Engineer: The target is a sulfurtransferase from a Legionellales bacterium, and the binder is a nanobody. Both chains are numbered sequentially.

Target: MIKEISSSEAYGILQESVDAVLIDVRTKMEYEYVGHPKDSIHIALKEPPEWKTFSSFVHDVSSLLKEKFPDVGDLPSIKIFLICRSGKRSSEAALLLEADGYKYLFNVYDGFEGDKNINGHRNLINGWRFSNLPWEQN

Starting nanobody: EVQLVESGGGLVQAGGSLRLSCAASGSILSFDMQRWYRQAPGKQRELVASIFGEEFTFYVDSVKGRFTISRDNAENTLYLQMNSLKPEDTAVYYCWDSRGEGGDEGYWGQGTQVTVSS

A model of the two together, with the target as the first chain:
Amino acid sequence: MIKEISSSEAYGILQESVDAVLIDVRTKMEYEYVGHPKDSIHIALKEPPEWKTFSSFVHDVSSLLKEKFPDVGDLPSIKIFLICRSGKRSSEAALLLEADGYKYLFNVYDGFEGDKNINGHRNLINGWRFSNLPWEQN
Amino acid sequence: EVQLVESGGGLVQAGGSLRLSCAASGSILSFDMQRWYRQAPGKQRELVASIFGEEFTFYVDSVKGRFTISRDNAENTLYLQMNSLKPEDTAVYYCWDSRGEGGDEGYWGQGTQVTVSS
């Protein structure tokens, strides 16, 4: 089951949970230069120029979870929060993981930068950064 | 240029129903992702529901079980069926349609007012 959750709600749950992870599925360039949620793990769903979903994505998530939670016998029991720019790529990522048997999936629907306003600007309506949640950039 | 047009808003008493429609002018809706958002006075625009591909639907908890998002590709129209309406549902409702091959471009409609009286 996939839950739609705002960045603020996701942050609250992440602060209170021990078996939870925030995965940023944006491109490497977005993660590094635009910035990213503090303590998030980067696993890109797709990259330019192809913009095609990596066939390795689900495997890479599973490998990350095994490394991060070595004592958890049932990886599908871990809460996985997925974030991208404004919620589209993270929805696709959640669907791929659900199809692989993951059960506690959270889509951060407003993303890191959020939706564009009428003038085409992000970070002014919603999103992790708009909500003043902890974030970093390189 | 794609222009999204919402309709079906209005005034309704609590417990009532409304059906919102959204159509694209000069183009078709994508078969990728569409969403309904709402914005109440003084509040941030928030997600209400999403439809992704043909069968995957998302709802925020506050509307789950009461609202249904659907799409008729033959009519090029996105719908939001709103049942058991509450005064808290009062807002301007916006449709949103995904564009672009990288996946992050979207176009807003102009909004339609929904007012739920007690």
């Amino acid at each position: 089951m996939i839950k739609e959750i705002s960045s603020s709600e996701a942050y609250g749950i992440l602060q209170e949970s021990v078996d939870a992870v925030l995965i940023d599925v944006r491109t490497k360039m977005e993660y590094e230069y635009v910035g990213h949620p503090k303590d998030s793990i980067h696993i890109a769903l797709k990259e330019p120029p192809e913009w095609k979903t990596f066939s390795s994505f689900v495997h890479d998530v599973s490998s990350l979870l095994k490394e991060k939670f070595p004592d958890v016998g049932d990886l599908p029991s871990i809460k996985i929060f997925l974030i991208c720019r404004s919620g589209k790529r993270s929805s696709e990522a959640a669907l791929l993981l659900e199809a692989d048997g993951y059960k506690y999936l959270f889509n951060v629907y407003d993303g890191f930068e959020g939706d564009k306003n009428i003038n085409g600007h992000r970070n002014l309506i919603n999103g992790w950064r708009f909500s003043n949640l902890p974030w970093e950039q390189n | 240029e794609v222009q999204l047009v919402e309709s079906g808003g209005g005034l309704v008493q609590a417990g009532g129903s409304l059906r919102l429609s959204c159509a694209a002018s000069g183009s078709i809706l994508s078969f990728d992702m569409q969403r309904w958002y709402r914005q109440a006075p003084g509040k941030q625009r928030e997600l209400v529901a999403s439809i992704f591909g043909e069968e995957f639907t998302f709802y925020v908890d506050s509307v789950k079980g009461r609202f249904t998002i659907s799409r008729d590709n033959a009519e090029n129209t996105l719908y939001l069926q709103m049942n058991s309406l509450k005064p808290e549902d009062t807002a301007v409702y916006y449709c949103w349609d995904s564009r672009g091959e990288g996946g992050d471009e979207g176009y807003w409609g102009q909004g339609t007012q929904v007012t739920v009286s007690s």

Analyst: Everything said here about structure or binding is computed, from predicted complexes judged at their interface; none of it is measured.

Engineer: Trial 1 is Asp104Leu, in CDR3. Asp104 forms salt bridges with the target's Arg85 and Arg89, and its backbone hydrogen-bonds to Arg122, though the target's Glu30, also negative, is close by. Does the swap improve or worsen binding?

Analyst: Worsens it, by a large predicted margin, so the start remains the running best. The model finds no reliable placement for Leu104. The likely reason is charge: leucine cannot form a salt bridge with either arginine.

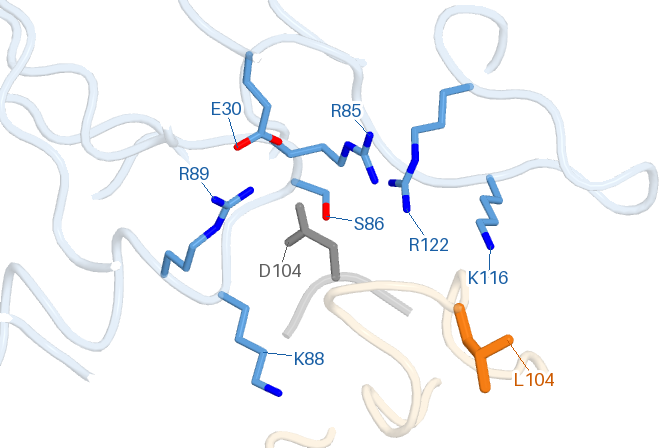
Asp104Leu laid onto the earlier design's pose, with the old side chain gray, the new one orange and target residues, including Arg85, Arg89 and Arg122, blue. In every panel, a dashed line is a polar contact in that particular model; the text counts only contacts that most of the models share.

Engineer: Trial 2 is Gly103Glu, also in CDR3. Gly103 only grazes the target's Lys88. Tighter or looser binding?

Analyst: Looser, the predictions say, and plainly so; the start stays. Glu103 has no dependable position in the model. A negative charge near Lys88 might have been expected to help, and the contacts don't explain why it doesn't.

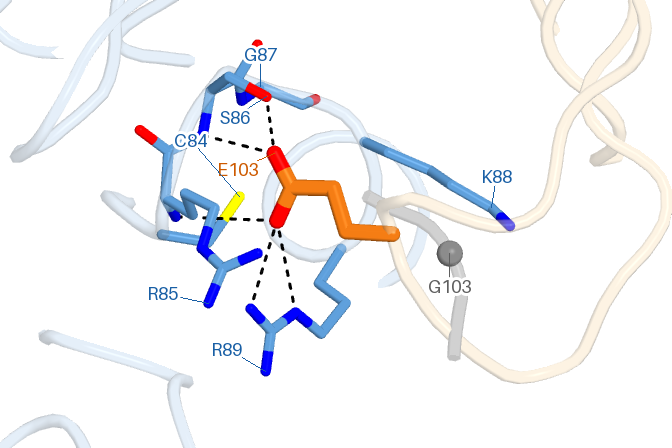
Gly103Glu, drawn with target residues including Arg85, Lys88 and Arg89.

Engineer: Trial 3 returns to position 104 with Asp104Glu, which keeps the negative charge that meets Arg85 and Arg89. Would the complex be more or less stable?

Analyst: Much less stable, by prediction, and the start is kept. Glu104 can't be placed with confidence. Since the charge is unchanged, the extra length of glutamate is the probable problem.

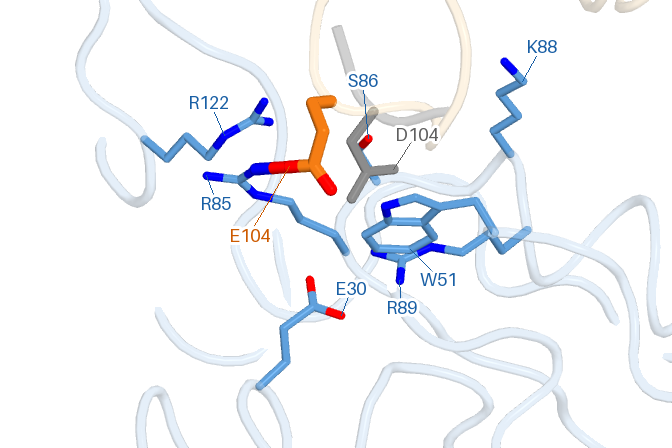
Asp104Glu, drawn with target residues including Arg85, Arg89 and Arg122.

Engineer: Trial 4 changes three CDR2 aromatics together: Phe52Thr, Phe56Trp and Phe58Leu. Phe52 lies against the target's Glu92 and Leu95, Phe56 against Leu95, and Phe58 against Ile2, Glu4 and Ser91. Better or worse binding?

Analyst: Far worse, as predicted, so the start is still the running best. None of the three new side chains gets a trustworthy pose. Losing aromatic surface at 52 and 58 may be the cause, but the trial can't say which swap matters.

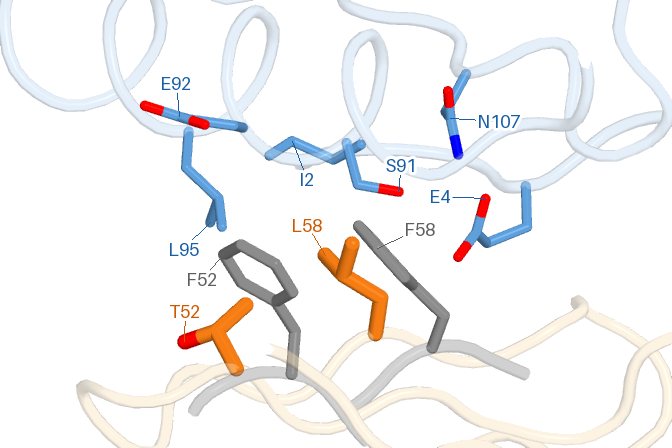
Phe58Leu and Phe52Thr, drawn with target residues including Ile2, Glu4, Glu92 and Leu95.

Engineer: Trial 5 combines Phe58Arg with two CDR3 swaps, Gly100Ile and Gly102Leu. Phe58 has the contacts just described, Gly100 lightly meets Lys88, and Gly102 lightly meets Trp51 and Arg89. Tighter or looser?

Analyst: Much looser, according to the model, and the start holds. The new residues' positions are all uncertain. Arginine trades a greasy ring for a charge and both glycines gain bulk; any of these could be to blame.

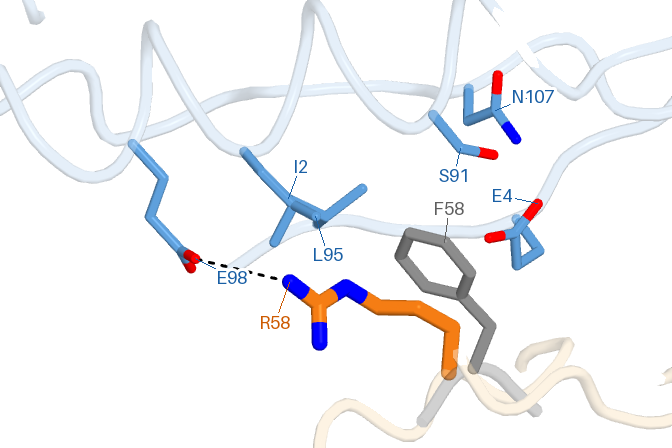
Phe58Arg, drawn with target residues including Ile2, Glu4, Ser91 and Leu95.

Engineer: Trial 6 is a single CDR1 swap, Asp32Ser. Asp32 forms a salt bridge with the target's Lys88. Is the complex more or less stable with serine?

Analyst: Far less stable, the predictions suggest, so nothing is carried forward. Ser32 has no clear pose. Serine is polar but uncharged, so the salt bridge to Lys88 cannot form, which probably explains the drop.

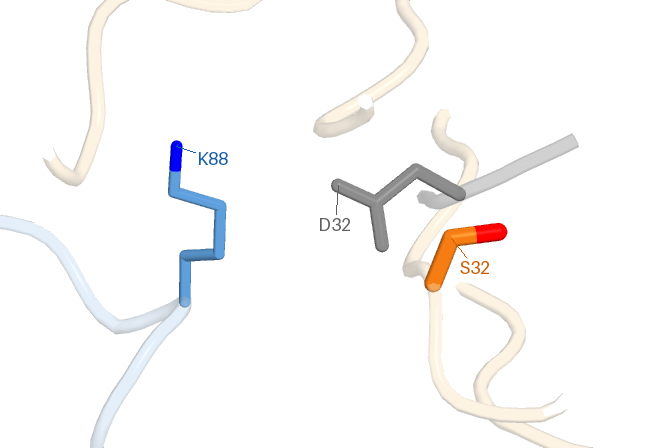
Asp32Ser, drawn with the target's Lys88.

Engineer: Trial 7 joins Asp32Gln, Arg35His and Asp104Gln. The two aspartates hold the salt bridges already mentioned, and the Arg35 side chain hydrogen-bonds to the backbone of the target's Ser86 and Tyr109. Does this improve or worsen binding?

Analyst: It is predicted to worsen it greatly; the start stays. The model is unsure where all three new residues sit. Glutamine is neutral, so both aspartates' salt bridges are ruled out, a likely factor, though the share due to Arg35His is unknown.

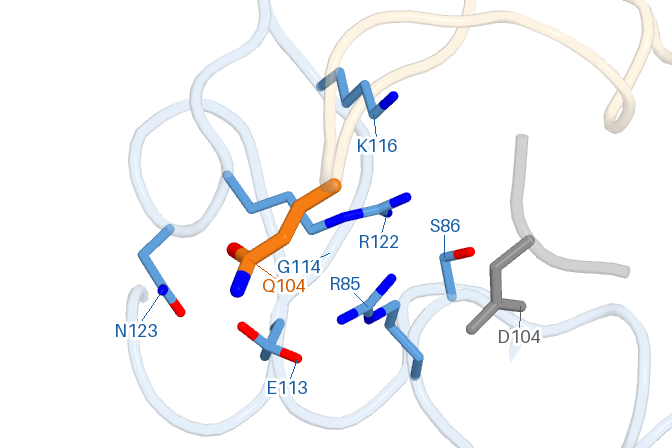
Asp104Gln laid onto the earlier design's pose, with target residues including Arg85, Lys116 and Arg122.

Engineer: Trial 8 joins Asp32Ala, Arg35Lys and Ser98Arg. Asp32 and Arg35 have the contacts given above, and Ser98, in CDR3, just reaches Lys88. Tighter or looser?

Analyst: Looser by a wide predicted margin, and the start is retained. Again no new side chain is placed reliably. Around Lys88 the set removes a negative charge and adds a positive one, which plausibly hurts, but the three effects can't be separated.

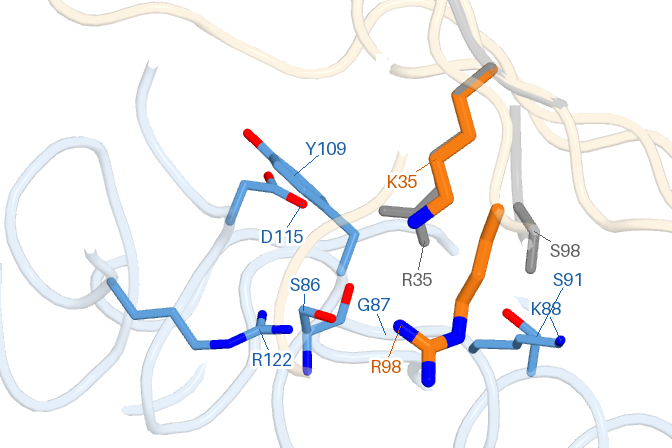
Arg35Lys and Ser98Arg laid onto the earlier design's pose, with target residues including Ser86, Lys88 and Tyr109.

Engineer: Trial 9 is Tyr59Arg, at the end of CDR2. Tyr59 has slight contact with the target's Glu4. Would the complex be more or less stable?

Analyst: Less stable, in the model's estimate, so the start stands. Arg59 makes no lasting contact, despite its charge being opposite to Glu4's, while the binder's Ser50 gains a hydrogen bond to Glu4. These contacts don't account for the decline.

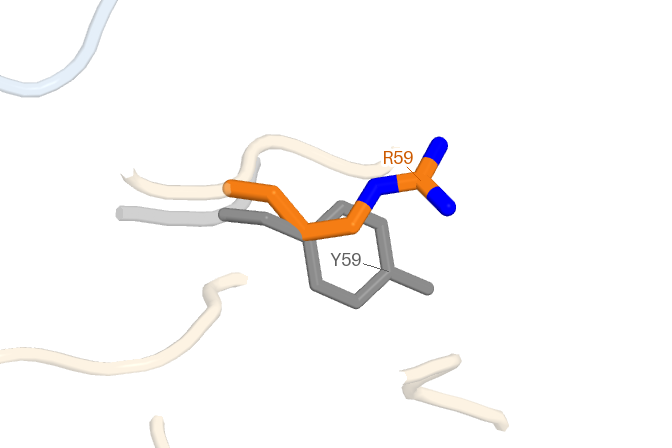
Tyr59Arg, with no target residue close enough to be drawn.

Engineer: Trial 10 is Gly106Gln, late in CDR3, where the glycine has no steady contact with the target. Better or worse?

Analyst: Better, by prediction, and it becomes the running best. Gln106 hydrogen-bonds to the target's Ser86 and Asp115 and to the backbone of Lys116. Nearby, Trp96 now rests on Asp115, the Gly100 backbone bonds to Lys88, and the Asp104 backbone bonds to Lys116 instead of Arg122. A polar side chain where there was none probably supplies the gain.

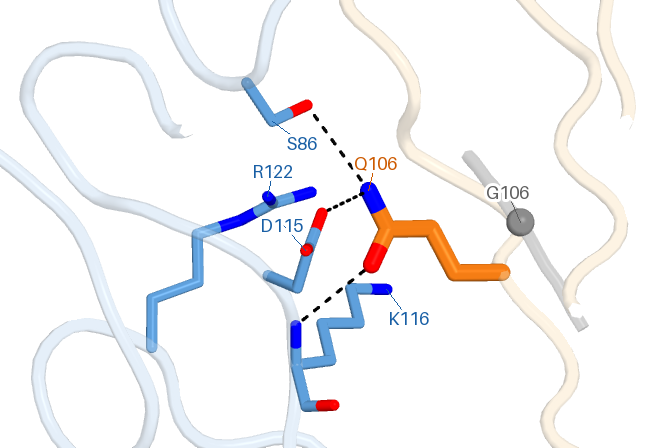
Gly106Gln, drawn with the target's Ser86, Asp115, Lys116 and Arg122.

Engineer: Trial 11 builds on that with Ser50His, Phe56Asn and Gly102Ala. Ser50 hydrogen-bonds to Glu4, Phe56 lies against Leu95, and Gly102 brushes Arg85, Ser86, Arg89 and Arg122. Tighter or looser?

Analyst: Neither, really; the predicted change is negligible, and the Gln106 design remains the running best. His50 keeps the bond to Glu4, Asn56 still touches Leu95, and Ala102 makes only light contact, now including Trp51. Asp32 loses some contact with Lys88. Largely preserved contacts fit a neutral result.

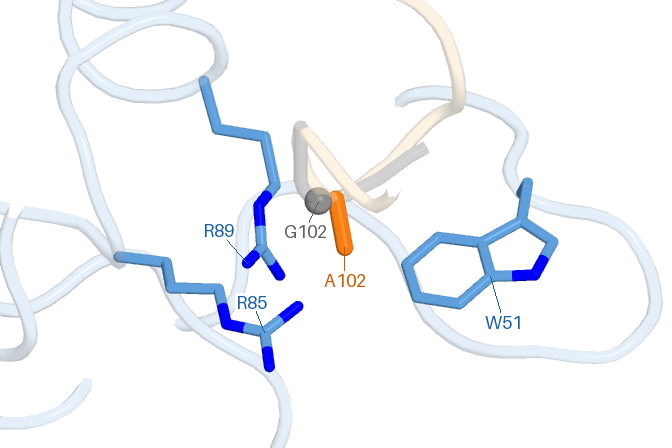
Gly102Ala, drawn with the target's Trp51, Arg85 and Arg89.

Engineer: Trial 12 is Met33Leu, in CDR1. Met33 sits against Lys88. Is the complex more or less stable?

Analyst: About equally stable, as modelled, so the swap is not kept. Leu33 also sits against Lys88. Arg35 gains contact with Tyr109 and Phe52 with Ser91, while Leu47 loses a backbone hydrogen bond to Tyr109. Both side chains are hydrophobic and similar in size, which likely explains the tie.

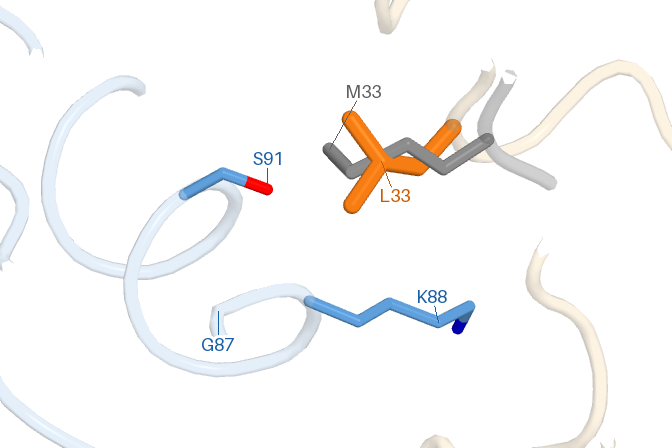
Met33Leu, drawn with the target's Gly87, Lys88 and Ser91.

Engineer: Trial 13 is Gly53Thr, in CDR2. Gly53 has no steady contact with the target. Does threonine improve or worsen binding?

Analyst: It improves it, the predictions indicate, and the design with Thr53 is the new running best. Yet Thr53 doesn't steadily touch the target either, so the contacts leave the gain unexplained.

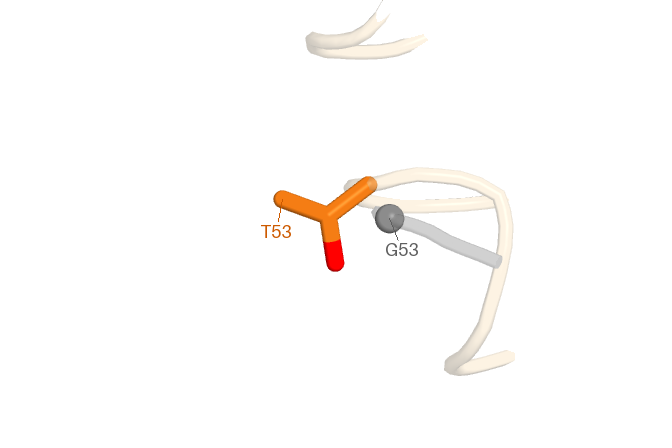
Gly53Thr, with no target residue close enough to be drawn.

Engineer: Trial 14 changes three CDR3 glycines: Gly100Asp, Gly102Val and Gly103Tyr. Gly100 and Gly103 make backbone hydrogen bonds to Lys88 and Arg122, and Gly102 has only light contacts. Tighter or looser?

Analyst: Tighter, by prediction, and all three swaps join the running best. Val102 lies against Trp51 and its backbone bonds to Arg85; the Tyr103 backbone bonds to Lys116; Asp100 has only slight contact with Lys88. Elsewhere, Ser98 gains a hydrogen bond to Lys88 and Glu101 one to Trp51, while Gln106 loses its bond to Ser86. Val102's hydrophobic contact with Trp51 may help, but no single swap can be credited.

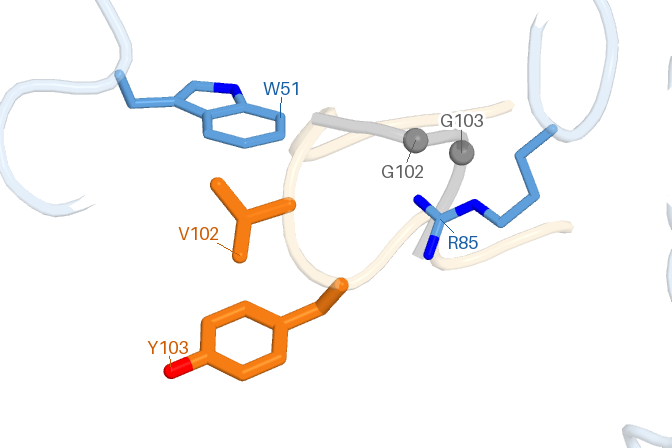
Gly102Val and Gly103Tyr, with the old binder laid onto the new pose and the target's Trp51 and Arg85 drawn.

Engineer: Trial 15 is Ser98Ile. Ser98 now both touches and hydrogen-bonds to Lys88. More or less stable?

Analyst: Much less stable, the model predicts, and the running best is unchanged. Ile98 still touches Lys88, but its side chain cannot hydrogen-bond, a likely part of the loss. Contacts also shift further away: Asp61 loses a salt bridge with the target's Lys3, and Glu101 its contact with Arg89.

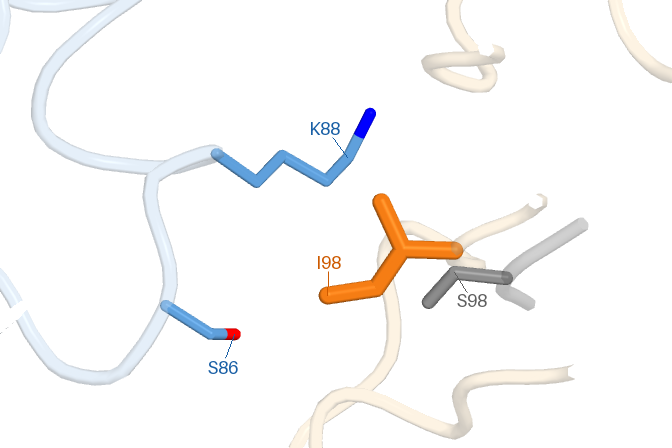
Ser98Ile, drawn with the target's Ser86 and Lys88.

Engineer: Trial 16 joins Asp32Glu, Phe58Met and Asp104Pro. Asp32 pairs with Lys88, Phe58 covers Ile2, Glu4 and Leu95, and Asp104 now has salt bridges with Arg85, Lys88 and Arg122 plus a hydrogen bond to Ser86. Better or worse?

Analyst: Far worse, on the predictions, so nothing is kept. Glu32 retains the salt bridge to Lys88, Met58 touches only Glu4, and Pro104 keeps just a backbone hydrogen bond to Lys116. Proline's lack of charge is a strong suspect, but the swaps weren't separated.

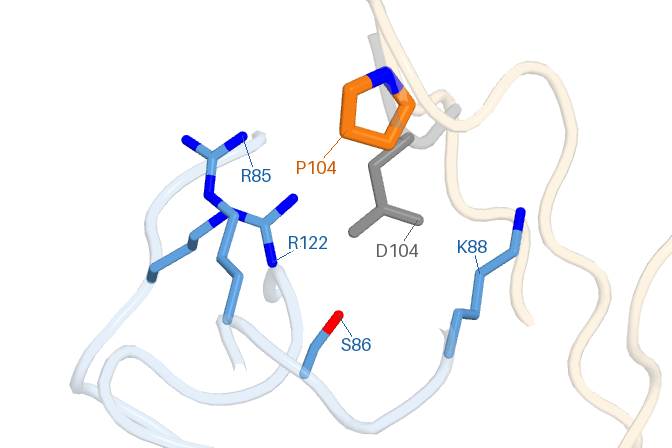
Asp104Pro, drawn with the target's Arg85, Ser86, Lys88 and Arg122.

Engineer: Trial 17 is Gln106Tyr. Gln106 hydrogen-bonds to Asp115 and to the backbone of Lys116. Tighter or looser?

Analyst: Far looser, as computed, and the running best stays. Tyr106 has no well-defined pose. Tyrosine is bulkier and aromatic, so it may not fit where glutamine does.

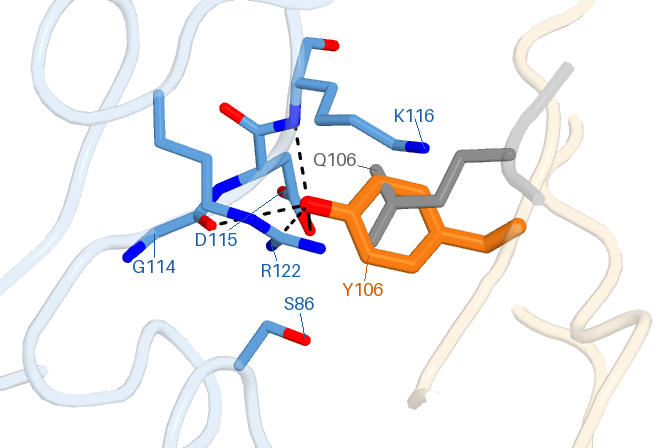
Gln106Tyr, drawn with target residues including Ser86, Asp115, Lys116 and Arg122.

Engineer: Which design is the overall best?

Analyst: The one from trial 14, carrying Gly53Thr, Gly100Asp, Gly102Val, Gly103Tyr and Gly106Gln. It is predicted to bind far better than the start.

Final nanobody: EVQLVESGGGLVQAGGSLRLSCAASGSILSFDMQRWYRQAPGKQRELVASIFTEEFTFYVDSVKGRFTISRDNAENTLYLQMNSLKPEDTAVYYCWDSRDEVYDEQYWGQGTQVTVSS

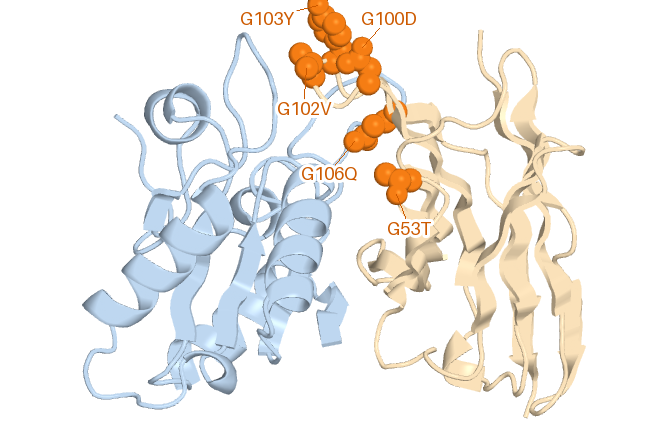
The whole final complex, target pale blue and binder pale orange, with the side chains that differ from the start as orange spheres.

Engineer: So what does this target want from a binder?

Analyst: The predictions favor negative charge against its basic patch. Asp104, facing Arg85, Lys88 and Arg122, is the most demanding position: leucine and even glutamate fail alone, and glutamine and proline fail within groups. Asp32 should stay acidic to pair with Lys88; serine fails alone, while glutamate keeps the salt bridge but was tried only in a losing group.

Position 98 favors a small polar residue that can hydrogen-bond to Lys88, not isoleucine. Position 106 favors glutamine, which reaches Asp115 and Lys116, over glycine or tyrosine.

Phe52 and Phe58 cover the patch around Ile2, Glu4 and Leu95, and are best left aromatic, though they were changed only in groups. Position 56 looks more tolerant, and position 33 accepts methionine or leucine.

In the CDR3 loop, Asp100, Val102 and Tyr103 are favored as a set, with Val102 against Trp51; glutamate at 103 is disfavored. Thr53 helps for reasons the contacts don't show, and arginine at 59 is best avoided. Above all, avoid swaps that strip the acidic charge facing Lys88 and the arginines.